The target is a bacterial DUF192 domain-containing protein.

Target sequence: MPVIVCATNESKGQVLAPRVRVASSLWARSKGLLGTASLPPEEGLWLKPCRSIHTFFMRFPIDVLFLDGQGRVLSKATVAPWKMSGWKRQAAGALELTAGTLERTHTEIGDRITFSRMED

Starting antibody Fv, with heavy (HC) and light (LC) chains each numbered sequentially: VH: EVQLVESGGGVVQPGGSLRLSCAASGFTFSKHRMHWVRQAPGKGLEWVSVIFPDGAYKYYADSVKGRFSISRDDSKNSLYLQMNSLRTEDTALYYCAKFLIIIIDMDGKEKVQSSVWGQGTTVTVSS VL: QSVLTQPPSASGTPGQRVTISCSGSSSNILRNSVNWYQQLPGTAPKLLIYSNNNRPSGVPDRFSGSKSGTSASLAISGLQSEDEADYYCAARDNYFQRVFGGGTKLTVL

Backbone model:
Amino acid sequence: MPVIVCATNESKGQVLAPRVRVASSLWARSKGLLGTASLPPEEGLWLKPCRSIHTFFMRFPIDVLFLDGQGRVLSKATVAPWKMSGWKRQAAGALELTAGTLERTHTEIGDRITFSRMED
Amino acid sequence: EVQLVESGGGVVQPGGSLRLSCAASGFTFSKHRMHWVRQAPGKGLEWVSVIFPDGAYKYYADSVKGRFSISRDDSKNSLYLQMNSLRTEDTALYYCAKFLIIIIDMDGKEKVQSSVWGQGTTVTVSS
Amino acid sequence: QSVLTQPPSASGTPGQRVTISCSGSSSNILRNSVNWYQQLPGTAPKLLIYSNNNRPSGVPDRFSGSKSGTSASLAISGLQSEDEADYYCAARDNYFQRVFGGGTKLTVL
Repeated sequence: MPVIVCATNESKGQVLAPRVRVASSLWARSKGLLGTASLPPEEGLWLKPCRSIHTFFMRFPIDVLFLDGQGRVLSKATVAPWKMSGWKRQAAGALELTAGTLERTHTEIGDRITFSRMED
Repeated sequence: EVQLVESGGGVVQPGGSLRLSCAASGFTFSKHRMHWVRQAPGKGLEWVSVIFPDGAYKYYADSVKGRFSISRDDSKNSLYLQMNSLRTEDTALYYCAKFLIIIIDMDGKEKVQSSVWGQGTTVTVSS
Repeated sequence: QSVLTQPPSASGTPGQRVTISCSGSSSNILRNSVNWYQQLPGTAPKLLIYSNNNRPSGVPDRFSGSKSGTSASLAISGLQSEDEADYYCAARDNYFQRVFGGGTKLTVL
């Protein structure tokens, strides 16, 4: 099983997704969400390192955060299929979430995102 | 000092209801997942429920699903468990707990935050 | 809800090494971390081991944990009389539920 974490917007006290897969290998980052029919609200994908994403061949839109080395939101967007982000020079990673998550959680640029393992 | 104090236990008949409370202090309650765990007399530990920060996600053991409801009031640093349709099998000492959590930074480095359990509150369901 | 399998009891003499087994399945231990709890009589459980083999601050290094496949083990070396307690393994399932073992009563002879 891949590493699973909970992503939280610490600045807003809101859970972004409680079941986020971590993609850190070259293959995992390249695959991303390809082949996935949908992304449930409880799930997400954290790509690290990552400075750019695309949605070519995807079937659904996603919410995307680019995060700096301290987990601060550098940019946010809802990205339709068949799009490409720009190069985010300062990004340390990207967090892909169900579309609508950023609106529901009131996530803004500058907010701090934290990740935690599911503890026992 | 981190502390969890449960209350609201008592004796009820089958089919009755109780509401348990857990008062938290010594940590930022609103940022933490909170759990209920129970222990029937002379028996082992059984996990009951978890609630995530902001109450966004709640999960229950199959044995209590549909009968128990977990909630939190972050302004009062309090955790609750509403127990309905109680059965004799629900007789137990109920613990409020903050489990250990591992924070992972963007470099993959880990920080550990400690676990804390309360002393428990006793629920007896008998006819 | 599944239960992790532990022996109901274990015993040893002071100074010995004792192990307590915990058997689970592909729905819990195989893919998820194992914790161990110590429960002294009349007290709340105390976390003894987390993430299979890590000790929280304040837990002596004579307590160690391991995991292989669907099984986990707690080892106590240099057994002491104060180690007499109930011991529980615990794991998350592949979703959000938690599962405990049935507990092992350790007697120090």

All structures here are predicted, and the binding outcomes come from scoring their interfaces, not from measurement.

## Candidate 1

What does HC Y57N/M106K do to the starting antibody?

Prediction: Computed binding goes down sharply. In the parent sequence, HC Y57 rests against target V15, P18 and E42, while HC M106 fills a largely nonpolar patch around target W46, L67 and A92. The candidate cannot be placed reliably. Losing a ring and putting a charge in that patch could both contribute.

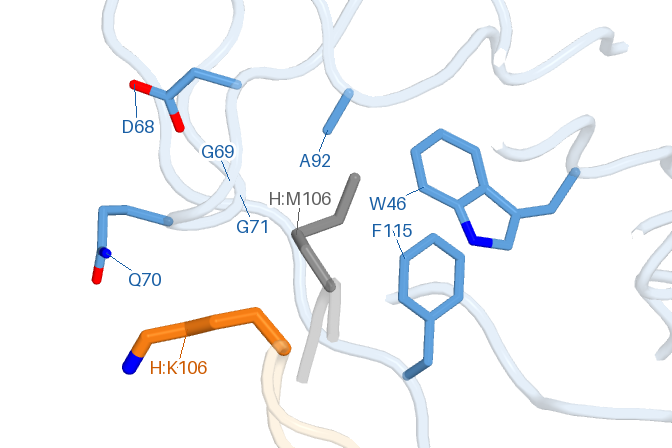
HC M106K near target W46, A92 and F115, with the old side chain gray, the new one orange and target residues blue. The close-ups each come from a single predicted structure, whose polar contacts are dashed; the description keeps to bonds found in a majority of the models.

## Candidate 2

How does HC Y57K/I104L/D105F fare together with LC N35R?

Prediction: It scores far below the parent sequence, with no dependable binding geometry. The replacements remove the HC Y57 ring and alter HC I104, which pairs backbones with target F115 and lies against R117. HC D105 originally only grazes target W46 and K48, and LC N35 touches target D120. No single replacement can be blamed.

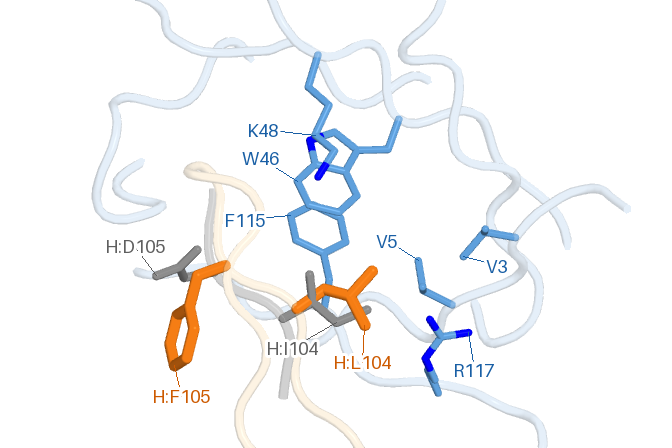
HC I104L/D105F with target W46, K48, F115 and R117.

## Candidate 3

What follows from HC D54V with LC N94L?

Prediction: The pair is predicted to impair binding. HC D54 touches target Q14 and hydrogen-bonds to the V15 backbone, whereas valine, with no polar side-chain atoms, simply meets G13. LC L94 loses the asparagine's backbone bond with target R19, and the salt bridge from HC K31 to target E10 also disappears. These polar losses plausibly explain the decline.

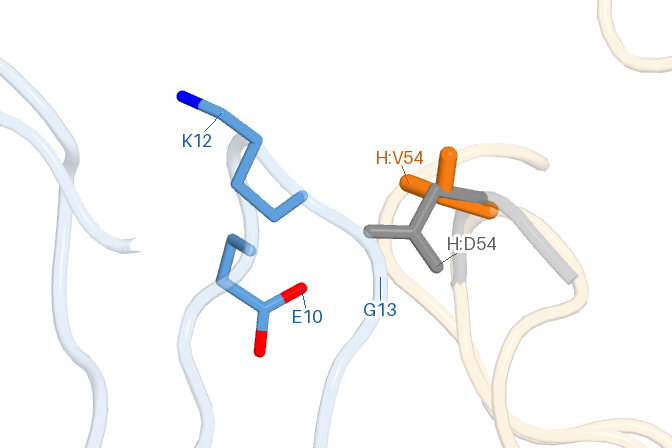
HC D54V near target E10, K12 and G13, with the old binder laid onto the new pose.

## Candidate 4

Does HC I101L/I103Y with LC N35L/R98N alter the result?

Prediction: The set is predicted to be harmless but no better, so the parent sequence stays. Both new HC side chains settle against target S116, which the isoleucines only brush. LC N98 gives up arginine's salt bridge to target D120, and LC L35 also leaves that aspartate. Added packing may offset these losses.

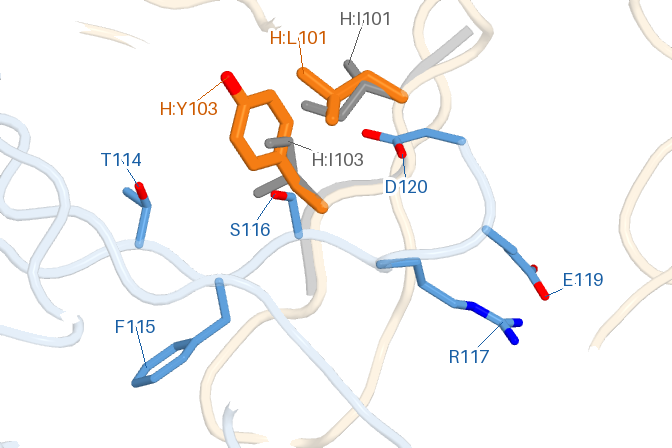
HC I101L/I103Y beside target F115, S116 and R117.

## Candidate 5

Where does HC Y59V/I103S with LC S33K/R92H stand?

Prediction: It is markedly inferior by the score, and its placement is uncertain. Valine cannot supply the hydrogen bond from HC Y59 to target E42, and histidine may not reproduce the packing of LC R92 against target M118. HC I103 and LC S33 make only glancing contacts beforehand, though their replacements could matter too.

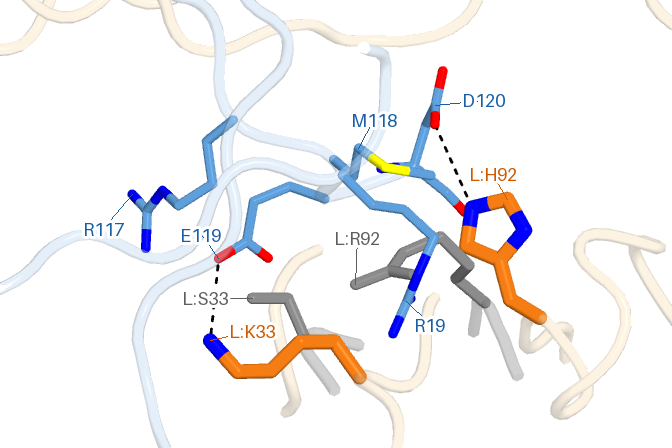
LC S33K/R92H with target R19, M118 and D120.

## Candidate 6

What is the effect of HC Y57E/I104T?

Prediction: Computed binding drops steeply, and no trustworthy complex emerges. Glutamate at HC 57 would exchange a packed ring for a negative charge near target E42, a plausible source of repulsion. Threonine at HC 104 also offers less nonpolar surface to target R117, and the effects cannot be separated.

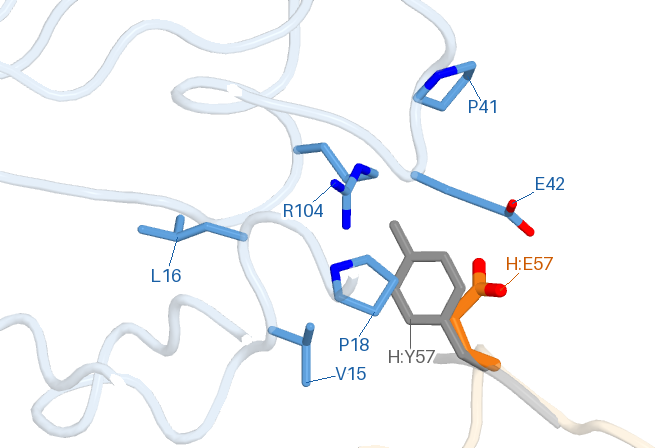
HC Y57E near target V15, P18 and E42, with the variant laid onto the earlier design's pose.

## Candidate 7

How does HC R33A/I101E/I104V/S115G compare with the parent sequence?

Prediction: It scores about level and is not carried forward. HC A33 loses arginine's hydrogen bonds to target S116 and the R117 backbone. In possible compensation, HC E101 meets target M118, HC V104 reaches target W46 while keeping its backbone bond to F115, and HC L100 pairs backbones with target E119. HC 115 has no lasting target contact in either form.

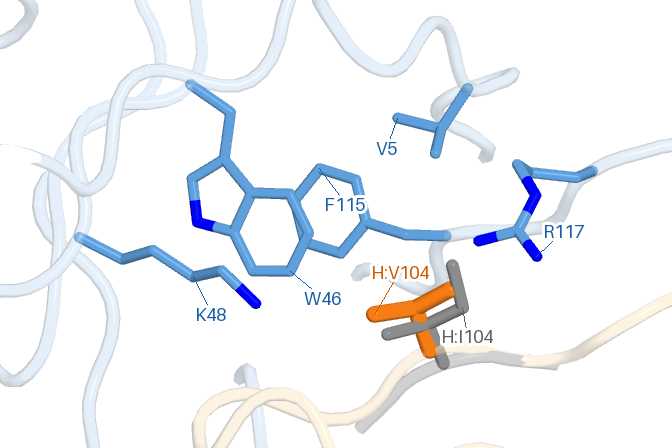
HC I104V among target W46, F115 and R117.

## Candidate 8

What happens with HC R33Q/D54L/F99K and LC Y95R?

Prediction: The combination is predicted to be very harmful. HC Q33 still touches target M118 but lacks arginine's hydrogen bonds, and HC L54 trades the bond to target V15 for contact with G13. HC K99 keeps target E119 but loses D120, while LC R95 abandons tyrosine's contacts with target R19 and E42. The damage probably accumulates across several loops.

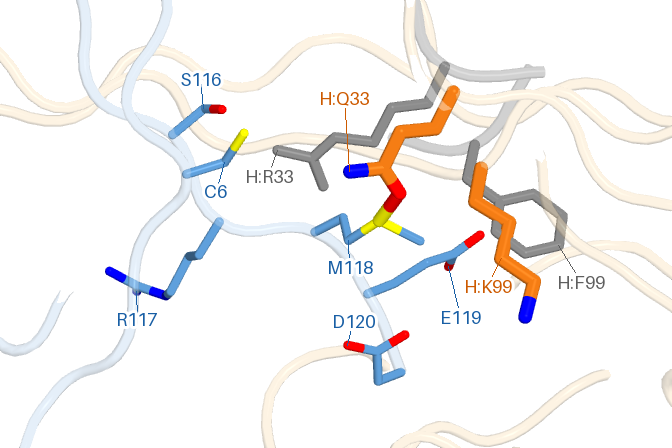
HC R33Q/F99K beside target S116 through D120.

## Candidate 9

What does the pair HC D54G/L100F bring?

Prediction: Computed binding goes up, and this candidate becomes the parent sequence. HC G54 exchanges aspartate's contacts with target Q14 and V15 for a backbone-to-backbone bond with G13, perhaps because glycine permits a tighter turn. HC F100 lies against target E119 and D120, which leucine hardly reaches. Target D120 also gains a salt bridge from HC R33 and a hydrogen bond from HC H35. Either replacement, or both, could drive the gain.

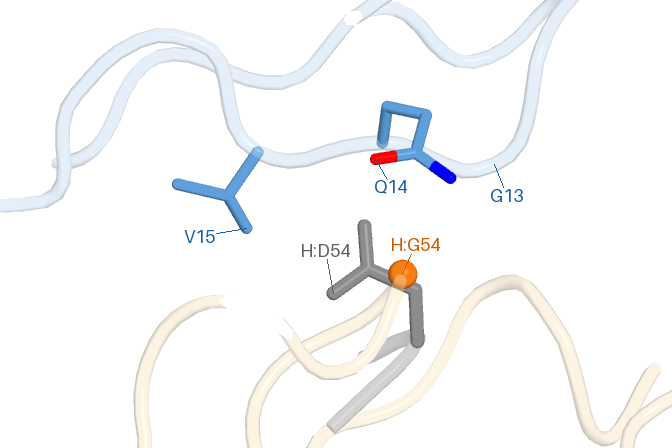
HC D54G with target G13, Q14 and V15.

## Candidate 10

How does the new parent sequence respond to HC F99Y/I104V/M106F with LC R92W?

Prediction: The candidate scores far below it. HC V104 keeps its backbone bond but sheds packing against target M1 and F115 through R117. HC F106 stays in methionine's patch, HC Y99 stays on target D120, and LC W92 now reaches D120 too. HC R33 and H35 lose their bonds to that aspartate, so the larger rings nearby may disturb its polar network.

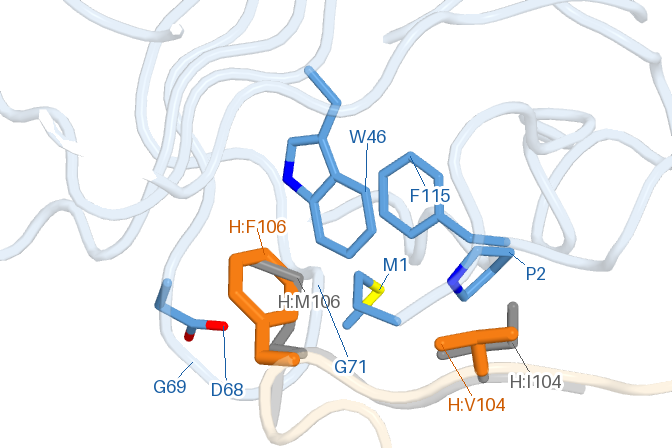
HC I104V/M106F near target M1, P2, W46 and F115.

## Candidate 11

What comes of HC K31N/F52Y/I102P with LC R98S?

Prediction: These replacements are predicted to impair binding severely. HC N31 substitutes a backbone hydrogen bond for the salt bridge to target E10, and target D120 loses its bonds with LC 98, HC R33 and HC H35. HC P102 keeps the backbone pairing with target R117 but leaves E119, and HC Y52 loses target P18. Reduced charge pairing is a likely contributor.

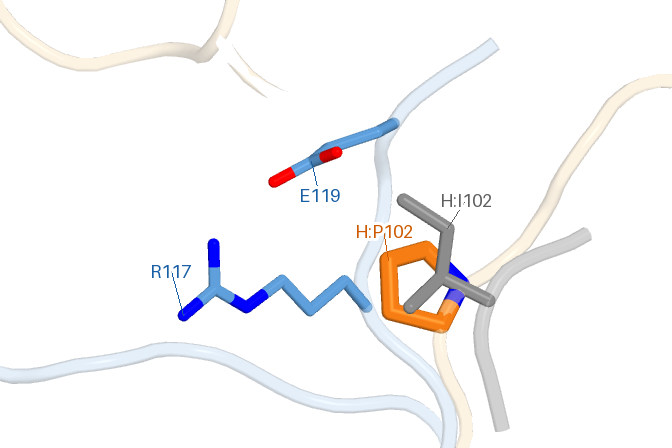
HC I102P beside target R117 and E119.

## Candidate 12

Does HC R33K/G54N/Y57F/F99R make a difference?

Prediction: It is far inferior by the score, with no reliable pose to inspect. Lysine may be unable to match the hydrogen bonding of HC R33 along target S116 to M118. The set also removes the glycine facing target G13, the tyrosine hydroxyl near target P41 and R104, and the ring on target D120, leaving the cause open.

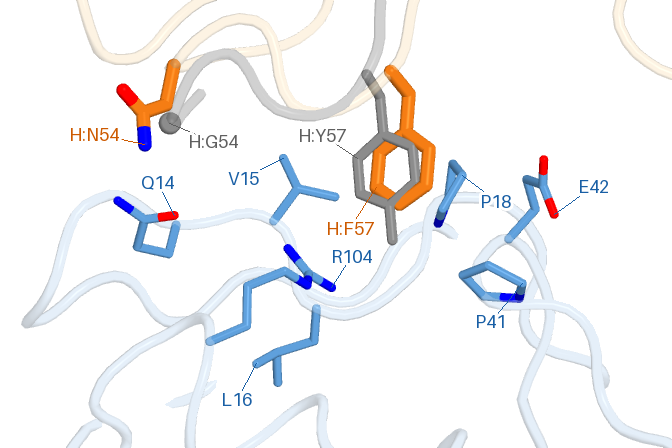
HC G54N/Y57F with target Q14, V15, P18, P41 and R104.

## Candidate 13

How does HC S30V/F52Y/Y57F/I104T perform?

Prediction: It scores above the parent sequence and takes its place. HC F57 gives up hydrogen bonds to target P41 and R104 but packs against both, retaining V15, P18 and E42, and HC A56 newly meets target R104. HC Y52 keeps phenylalanine's partners, HC V30 still only skims target G13, and HC T104 holds its backbone bond with less packing. A closer fit near target R104 may help, but the contacts do not clearly explain the gain.

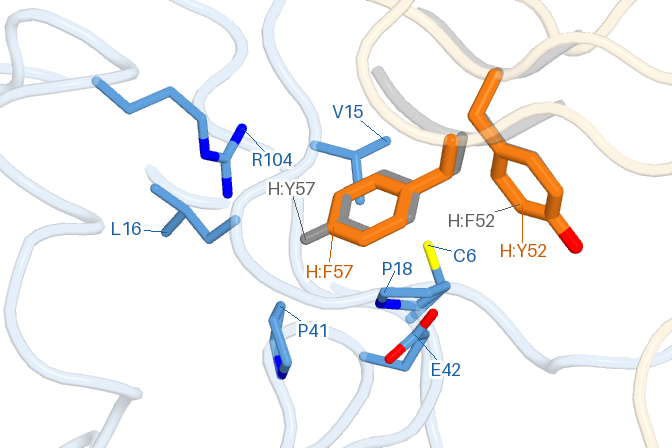
HC F52Y/Y57F against target C6, V15, P18, P41 and R104.

## Candidate 14

What if HC Y52F/G54D restores two starting residues?

Prediction: Computed binding goes down heavily, and the model finds no convincing arrangement. In the parent sequence, HC Y52 covers target C6, V15 and P18, and HC G54 bonds to the target G13 backbone. Phenylalanine covers that same surface in earlier designs, so glycine's loss is the likelier cause, although it is not tested alone.

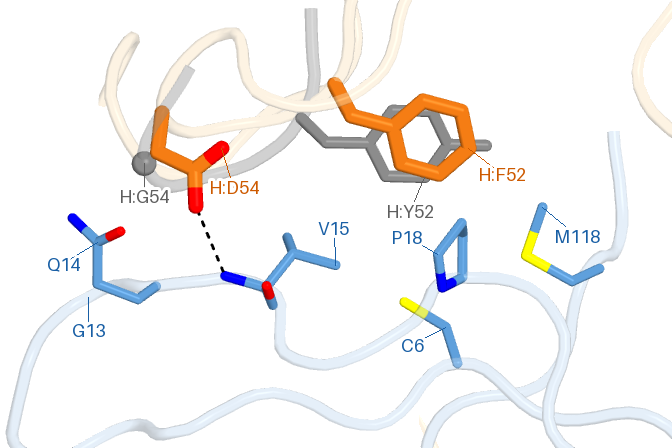
HC Y52F/G54D near target C6, G13, V15 and P18.

## Candidate 15

What results from HC F57Y/F99W?

Prediction: The pair is predicted to be strongly harmful. HC Y57 hydrogen-bonds to target R104 and the L16 and P41 backbones, yet HC A56 loses target R104. HC W99 still touches target D120, but HC H35 loses its bond there and HC F100 leaves target E119. The bulkier tryptophan may unsettle its neighbours, and the added hydrogen bonds do not rescue the candidate.

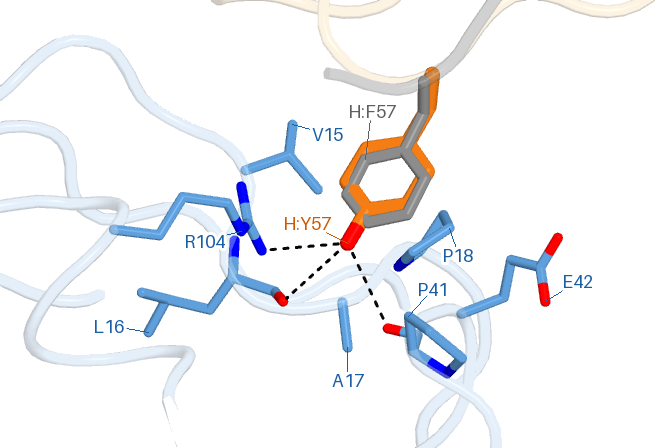
HC F57Y with target L16, P18, P41, E42 and R104.

## Candidate 16

Where does HC R33A/F100P leave the design?

Prediction: It scores far below the parent sequence. HC A33 loses all of arginine's bonds to target S116, R117, M118 and D120, while HC P100 keeps target D120 but not E119. HC R33A is tolerated in candidate 7, so the difference may lie in the proline, in compensating replacements there, or in arginine's larger role here.

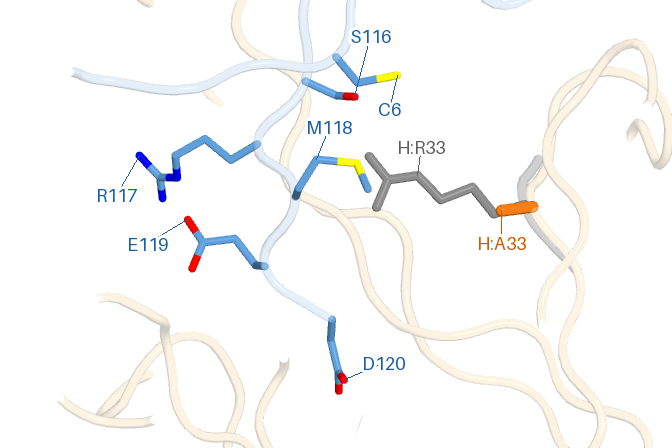
HC R33A beside target S116, R117, M118 and D120.

## Candidate 17

How does HC V30F/A56Y/T104I/S115G measure up?

Prediction: It is superior by the score and is carried forward. HC F30 rests on target G13, which valine scarcely reaches, and HC Y56 offers target R104 a ring in place of a methyl group. HC I104 recovers packing against target F115, S116 and R117, while HC G115 makes no steady contact. Broader packing plausibly helps, with no single replacement isolated.

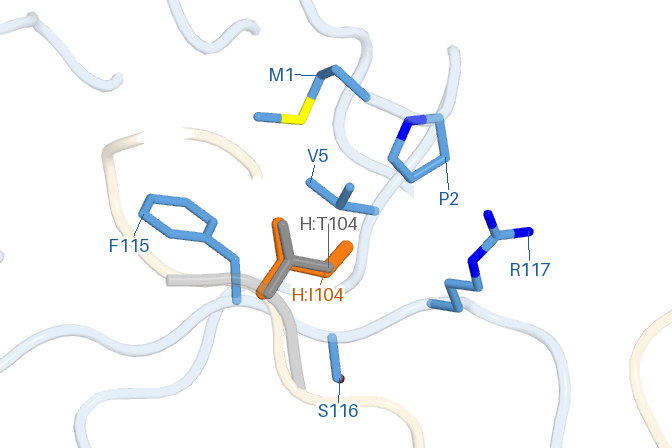
HC T104I among target M1, P2, F115, S116 and R117.

## What does this target want from a binder?

Candidate 17 is the best design overall and scores far above the start. It carries HC S30F/F52Y/D54G/A56Y/Y57F/L100F/S115G, with LC unchanged.

Final sequence: VH: EVQLVESGGGVVQPGGSLRLSCAASGFTFFKHRMHWVRQAPGKGLEWVSVIYPGGYFKYYADSVKGRFSISRDDSKNSLYLQMNSLRTEDTALYYCAKFFIIIIDMDGKEKVQSGVWGQGTTVTVSS VL: QSVLTQPPSASGTPGQRVTISCSGSSSNILRNSVNWYQQLPGTAPKLLIYSNNNRPSGVPDRFSGSKSGTSASLAISGLQSEDEADYYCAARDNYFQRVFGGGTKLTVL

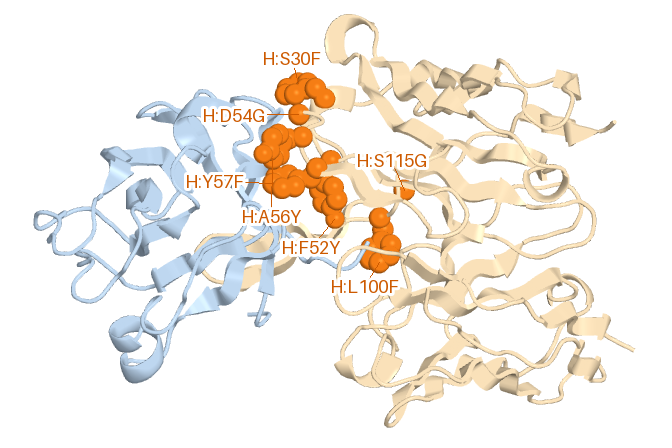
The whole final complex, with the target pale blue, the binder pale orange and side chains that differ from the start as orange spheres.

The predictions favor an HC loop that pairs backbones with target F115 and R117 through HC I104 and I102. Isoleucine at HC 104 packs most broadly, though valine and threonine are each tolerated in one combination. Nearby, flexible, nonpolar HC M106 suits the patch around target W46 and L67.

Along target G13 to P18 and toward P41 and R104, they favor aromatic side chains at HC 30, 52, 56 and 57, with glycine at HC 54. LC F96 adds another ring against target P18 and M118, and HC K31 pairs with target E10. At the acidic target tail, E119 and D120, the preferred arrangement combines HC F99 and F100 with polar partners HC R33, HC H35 and LC R98.

The predictions disfavor charged or small polar residues at HC 57, lysine at HC 106, giving up HC G54, replacing HC F99, and proline at HC 100 or 102. Each of these lessons is an inference from replacements made in groups.